Designing a minibinder against the ribosomal silencing factor RsfS

The target is RsfS from Bacteroidota: MKKKSAKSETEILVAEIVKGLEEKKGKNIVSLDLRGISNSVADFYVVCGGDSNTHVNALSGSVEVEVQKALDDKPWHIEGTSNGEWVLMDYVNVVVHIFQREQREHYNIEGLWADAVVKEYDEVA

The starting binder is: MRETIEELQRLVDEYDLPSTLRNRAESLLEMARGVIEEEGEDSEPLKILLYEMMRIVIFVIKYLNQ

Predicted structure:
Amino acid sequence: MKKKSAKSETEILVAEIVKGLEEKKGKNIVSLDLRGISNSVADFYVVCGGDSNTHVNALSGSVEVEVQKALDDKPWHIEGTSNGEWVLMDYVNVVVHIFQREQREHYNIEGLWADAVVKEYDEVA
Amino acid sequence: MRETIEELQRLVDEYDLPSTLRNRAESLLEMARGVIEEEGEDSEPLKILLYEMMRIVIFVIKYLNQ
């Protein structure tokens, strides 16, 4: 039972976000599980790379479509779609960051949650 | 906005934050100052960094009220 607990609502949300990212061929998709860390501001962060501003915006749009379709859920806030270099999508308990590669390496936002449990998603799909 | 960053810095300095949360807030503020230097005060990276910082502030307000 404890080893294979049922998926929580936020785990389901992460899965649909990742599905949206995979649908548009998101690169280096990772989730950062913060639920074991005291004083965390979210349950998960999801980070993904894109090749261009058009690709980053397509990834963001795909996430919105998949989450709306599967869960009838909308982001509380989206920032960064004008330039398409770095997009934040706030789903309250899950925050999504989509970067072009240069920005991802430069800001290294993932390092801020180094204590998180990291899951890497396959790029095959 | 350098003024907004300085106000957020004062809030972080005034509150007795848990160390992990303080370290994240300080890192975000440091990044935000770097973005201003590199790209100016009207940039999307700055807005994103400030948004993440505001999520911390909201959490701190709720934490202190518990």

None of these binders has been made or tested, so every structure and binding effect is a prediction.

What happens with P45Y, L49A and F59Q in the binder's third helix, where Pro45 touches target Trp86 and Tyr107, Leu49 touches Trp86, and Phe59 rests on target Asn39 and Val41? The design comes out ahead in the prediction and becomes the baseline. Binder Tyr45 hydrogen-bonds to target Glu85 and Gln103, Ala49 makes no lasting contact, and Gln59 hydrogen-bonds to the backbone of target Ser38. An amide may suit that polar loop better than a ring, though the substitutions share the credit.

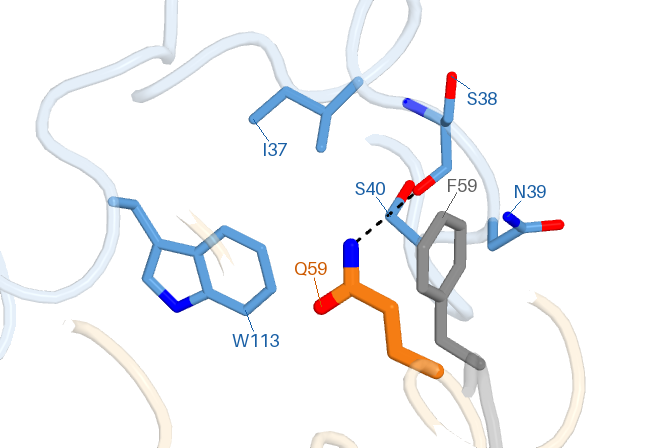
F59Q near target Ser38, Asn39 and Ser40, with the old side chain gray, the new one orange and target residues blue. Here and below, any dashes link polar atoms that lie close in one sampled model; the discussion ignores those that don't recur across predictions.

How about R24Q, K47R and I48F? In the second helix, Arg24 bonds to the backbone of target Leu112 and pairs with Asp115; in the third, Lys47 touches target Glu79, and Ile48 sits against Glu79, Trp86 and Leu88. This design comes out far behind in the prediction. Arg47 forms a salt bridge with Glu79, but Gln24 only grazes the target. The lost Arg24 bonds may be responsible, or the bulkier Phe48 may crowd its site.

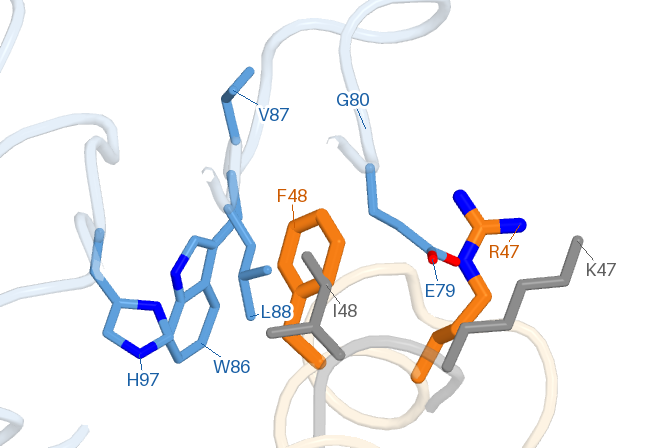
I48F and K47R near target Glu79, Trp86 and Leu88.

What do Q59I and K62N do late in the third helix, where Gln59 bonds to target Ser38 and Lys62 lies against target Asn39 and Val41? The prediction puts the pair far behind, with no reliable binding arrangement. Isoleucine cannot make glutamine's hydrogen bond and asparagine lacks lysine's reach, so either could loosen the hold on this loop.

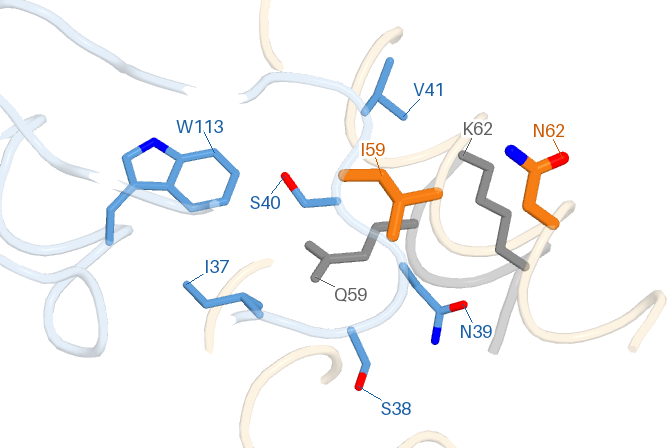
Q59I and K62N beside the target loop from Ile37 to Val41.

Consider E44S with K62Q. Glu44, early in the third helix, hydrogen-bonds to target Ser82 and Asn83 despite the like charge of target Glu79 nearby, while Lys62 touches Asn39 and Val41. How does the design fare? It comes out far behind in the prediction. Ser44 merely touches Asn83 and Gln62 has no steady partner, suggesting that the lost contacts outweigh any relief from repulsion.

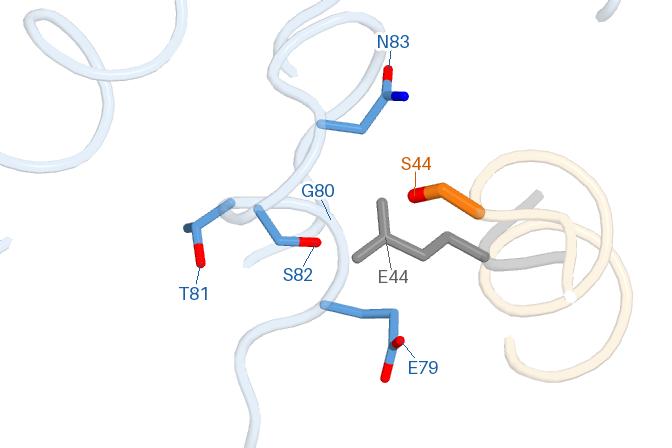
E44S near target Glu79, Ser82 and Asn83.

What follows from I48V and E52L in mid-helix, where Ile48 meets target Glu79, Trp86 and Leu88, and Glu52 hydrogen-bonds to target Tyr45 and His97? Together they come out far behind in the prediction. Val48 keeps the same neighbors, while Leu52 touches Tyr45 and His97 without bonding. Leaving those polar groups unpartnered is a plausible cost.

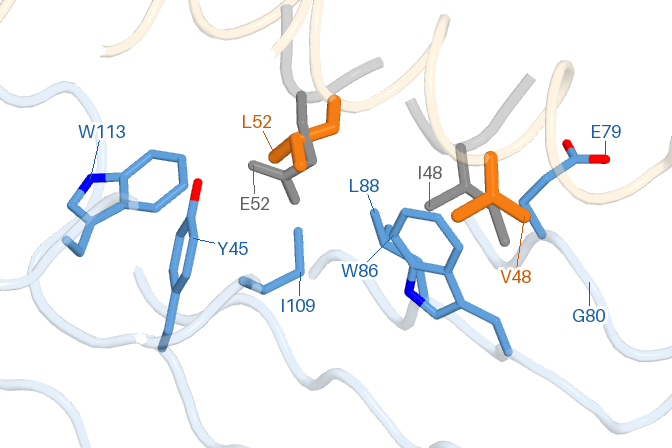
E52L and I48V near target Tyr45, Trp86 and Leu88.

Ile56, in the third helix, leans on target Trp113. What does I56E do? It comes out far behind in the prediction. The binder shifts, Glu56 lies against target Val41, and binder Arg24 loses its hold on target Leu112 and Trp113. A charge is probably unwelcome in this greasy patch.

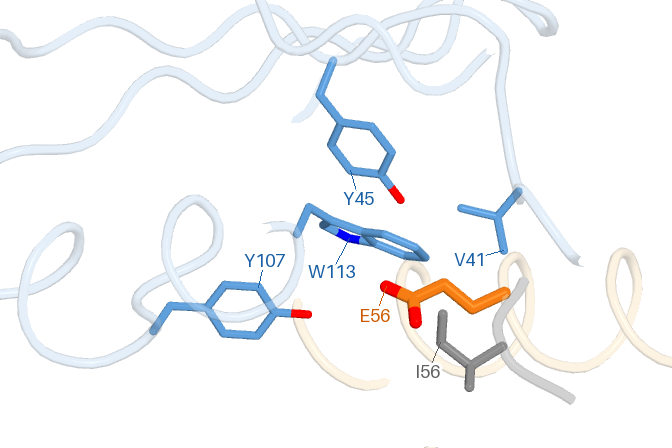
I56E near target Val41, Tyr45 and Trp113.

And I48V alone, at the position facing target Glu79, Trp86 and Leu88? This design also falls far behind in the prediction. Valine touches the same residues, so the contacts explain little, though its smaller side chain may fill the site less snugly. Because I48V suffices for a large setback, the earlier pair cannot establish what E52L costs.

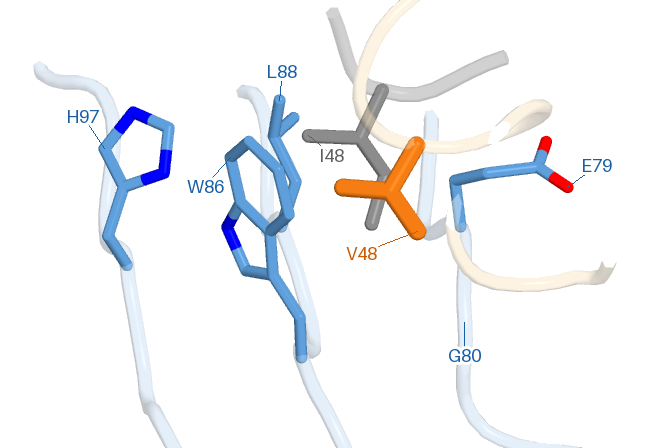
I48V near target Glu79, Trp86 and Leu88.

Binder Tyr45 bonds to target Glu85 and Gln103 and touches Trp86 and Tyr107. What happens when Y45P restores the original residue? The design comes out ahead in the prediction and is the new baseline. Pro45 keeps only the contacts with Trp86 and Tyr107, but proline's rigid ring often suits the start of a helix. The first gain therefore probably came from L49A, F59Q or both.

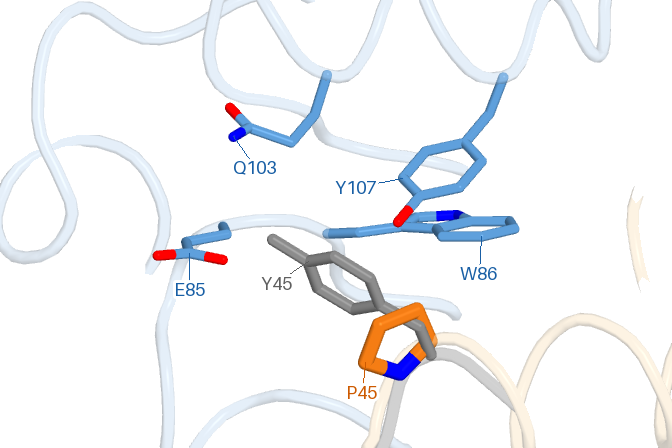
Y45P near target Glu85, Trp86, Gln103 and Tyr107.

What about S27W, R55I and I56M? Ser27, in the second helix, brushes target Leu112; in the third, Arg55 forms a salt bridge with target Asp90, and Ile56 touches Trp113. The trio comes out behind in the prediction. Trp27 spreads over target Tyr107 to Ile109 and Leu112, Ile55 touches Val41, and Met56 has no regular contact. The added surface apparently fails to repay the lost bridge and Trp113 contact.

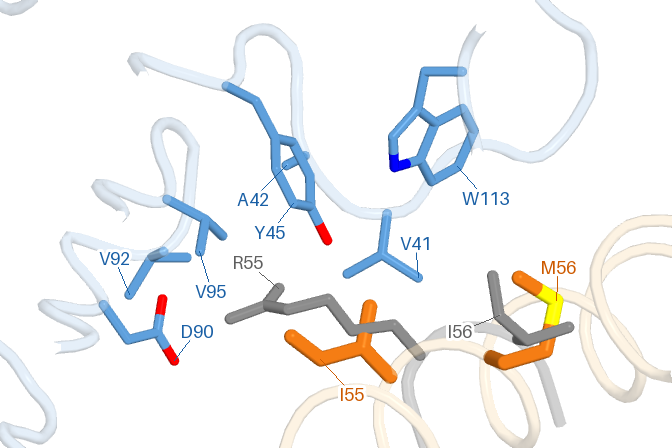
R55I and I56M near target Val41, Asp90 and Trp113.

How do E38T and I48M fare, given that Glu38 in the second helix skims target His106 and Ile48 sits against Glu79, Trp86 and Leu88? They land far behind in the prediction. Thr38 has no steady contact, Met48 also reaches target Val87, and binder Glu44 loses its bonds to target Ser82. Methionine may fit differently enough to disturb Glu44, though its effect is not isolated.

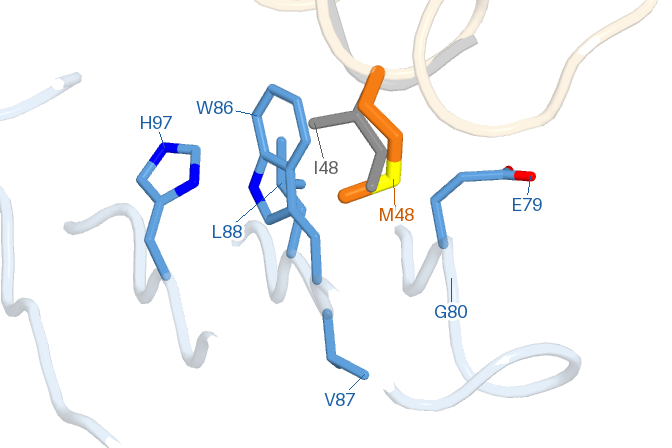
I48M near target Glu79, Trp86, Val87 and Leu88.

What does E44H do by itself, replacing the glutamate bonded to the side chains and backbone of target Ser82 and Asn83? It comes out behind in the prediction. His44 bonds to target Glu79 and Ser82 but lets go of Asn83. As with serine, gripping less of this loop seems to matter more than removing the like charge.

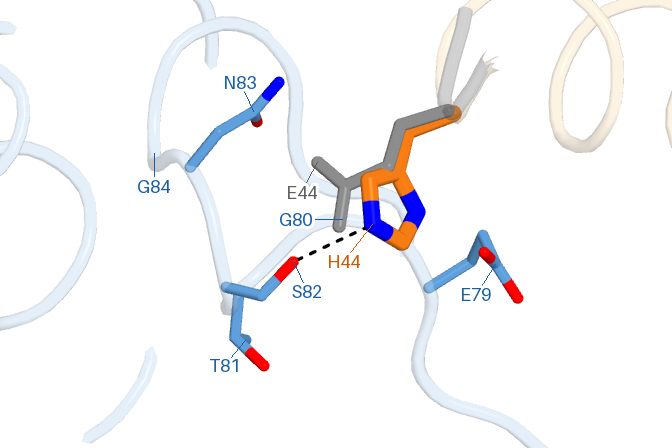
E44H near target Glu79, Ser82 and Asn83.

Where does R55L leave the design, given the salt bridge from binder Arg55 to target Asp90? It comes out far behind in the prediction, with no dependable placement on the target. Leucine cannot pair with aspartate, which suggests the bridge is an anchor. The design with Ile55 suffered less, perhaps because Trp27 compensated.

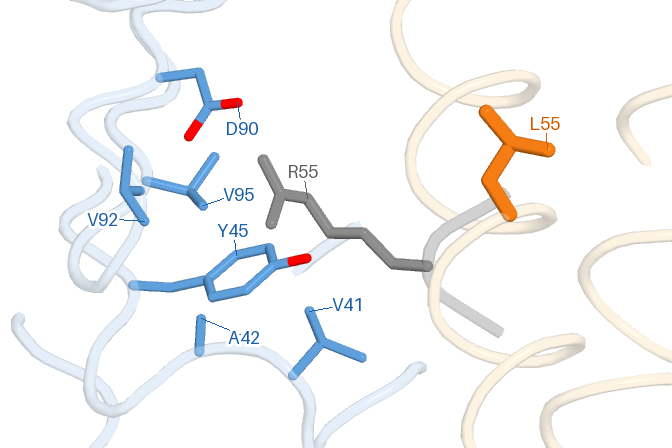
R55L, laid onto the baseline's pose, near target Tyr45, Asp90 and Val95.

Tyr63, near the end of the third helix, only grazes target Asn39. What is the effect of Y63N? The prediction leaves it far behind. Asn63 gains a hydrogen bond to Asn39, but binder Arg24, Ile56 and Ile58 lose contacts with target Leu112, Trp113 and Val41, respectively. Tyrosine may help hold the binder's shape or seating, although the contacts do not settle this.

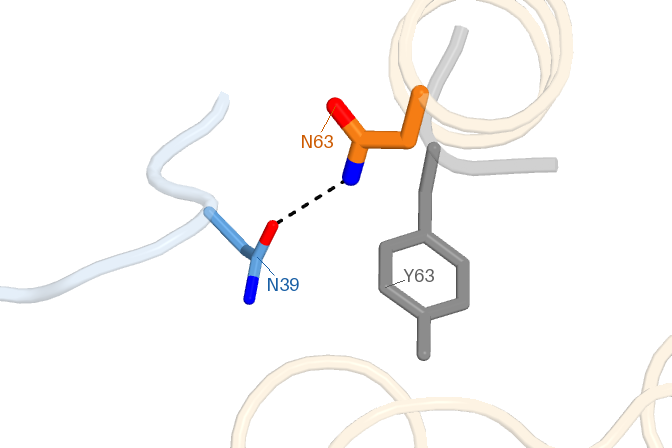
Y63N beside target Asn39.

What comes of M31S, K47R and Y63T, when Met31 in the second helix rests on target Tyr107, Lys47 touches Glu79, and Tyr63 brushes Asn39? This combination comes out far behind in the prediction and finds no convincing way to dock. Serine offers little surface to an aromatic ring, and Tyr63 is again removed, but the blame cannot be divided.

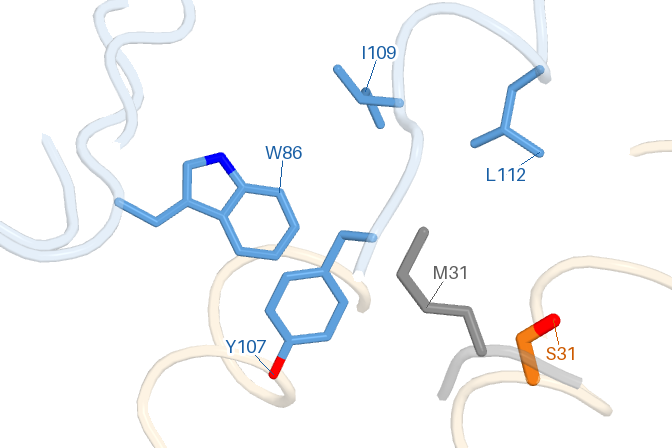
M31S near target Trp86, Tyr107 and Leu112.

How does I48Q work with E52L, replacing the isoleucine against target Trp86 and Leu88 and the glutamate bonded to target Tyr45 and His97? The design comes out far behind in the prediction. Gln48 adds a hydrogen bond to the backbone of Trp86, while Leu52 again makes none. The pair likely mismatches the surface, putting a polar group against greasy side chains and a greasy one against polar groups.

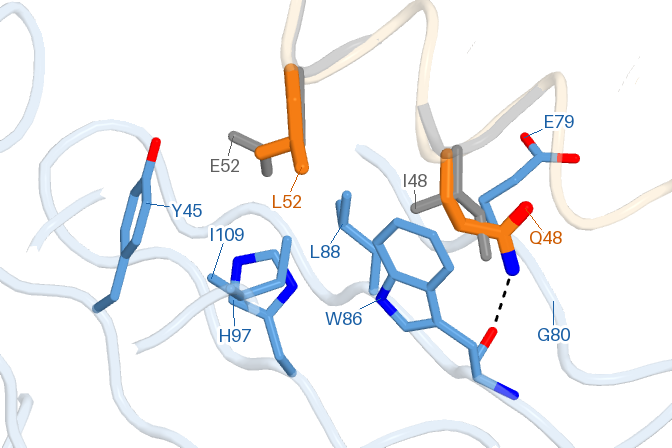
E52L and I48Q near target Tyr45, Trp86, Leu88 and His97.

In the second helix, Leu28 touches target Leu112 and Glu39 skims target Tyr107. What do L28I and E39N bring? They come out ahead in the prediction and are carried into the baseline. Both keep the same neighbors, while target Trp113 now meets binder Gln59 instead of Ile56. The contacts offer no clear reason for the gain, and neither substitution can claim it alone.

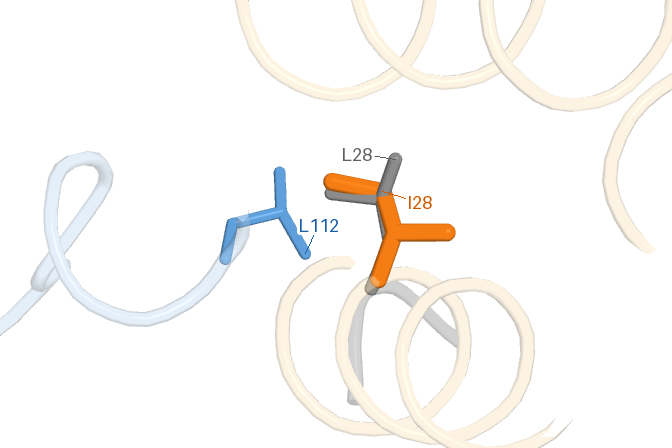
L28I beside target Leu112.

What happens with Y51N, Q59N and K62R along the third helix? Tyr51 lies against target His77 and Leu88 and bonds to Asp90, Gln59 bonds to target Ser38, and Lys62 touches Asn39. In the prediction this design comes out far behind, without a trustworthy binding position. The shorter asparagines may fail to reach their partners, though Arg62 could also contribute.

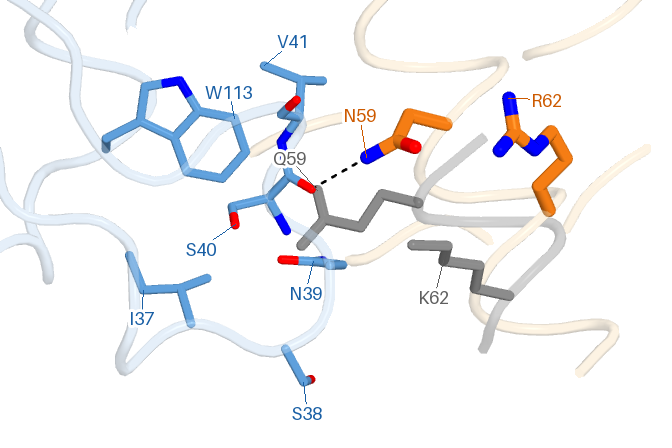
Q59N and K62R near target Ser38, Asn39, Ser40 and Trp113.

The best design carries L28I, E39N, L49A and F59Q, and comes out far ahead of the start in the prediction, with a confidently modelled interface: MRETIEELQRLVDEYDLPSTLRNRAESILEMARGVIEENGEDSEPLKIALYEMMRIVIQVIKYLNQ

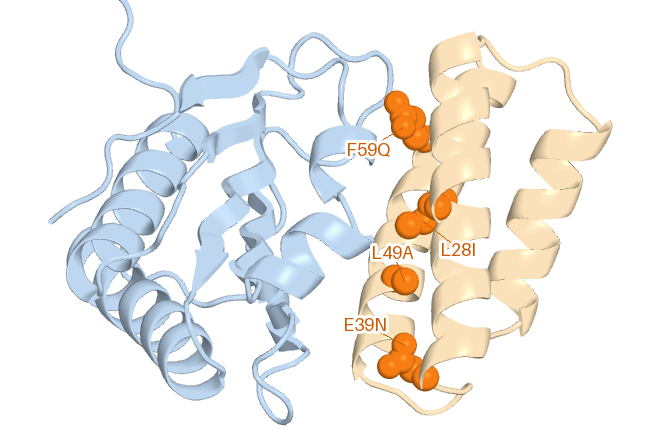
The final complex, with the target pale blue, the binder pale orange and the changed side chains as orange spheres.

For this target, the predictions favor a third helix that matches greasy and polar patches in turn. The clearest evidence, from single substitutions, supports Glu44 against the target's Ser82 loop, Pro45 by target Trp86, Ile48 against Trp86 and Leu88, Arg55 paired with target Asp90, an uncharged Ile56 near target Leu112 and Trp113, and Tyr63 despite its slight contact.

Combined substitutions give weaker support to binder Tyr51 and Glu52 as hydrogen-bonding partners for target Asp90, Tyr45 and His97, to a small Ala49, and to Gln59 and Lys62 along the target's Asn39 loop. On the second helix, the favored design has Arg24 paired with target Asp115, nonpolar Ile28 and Met31 against target Leu112 and Tyr107, and a neutral Asn39.

The predictions argue against trimming Ile48, placing an acid at 56 or replacing polar anchors with hydrocarbon. They also warn against judging a design by added hydrogen bonds, since Tyr45, Gln48 and Asn63 in the binder each made new ones in designs that did worse than their counterparts.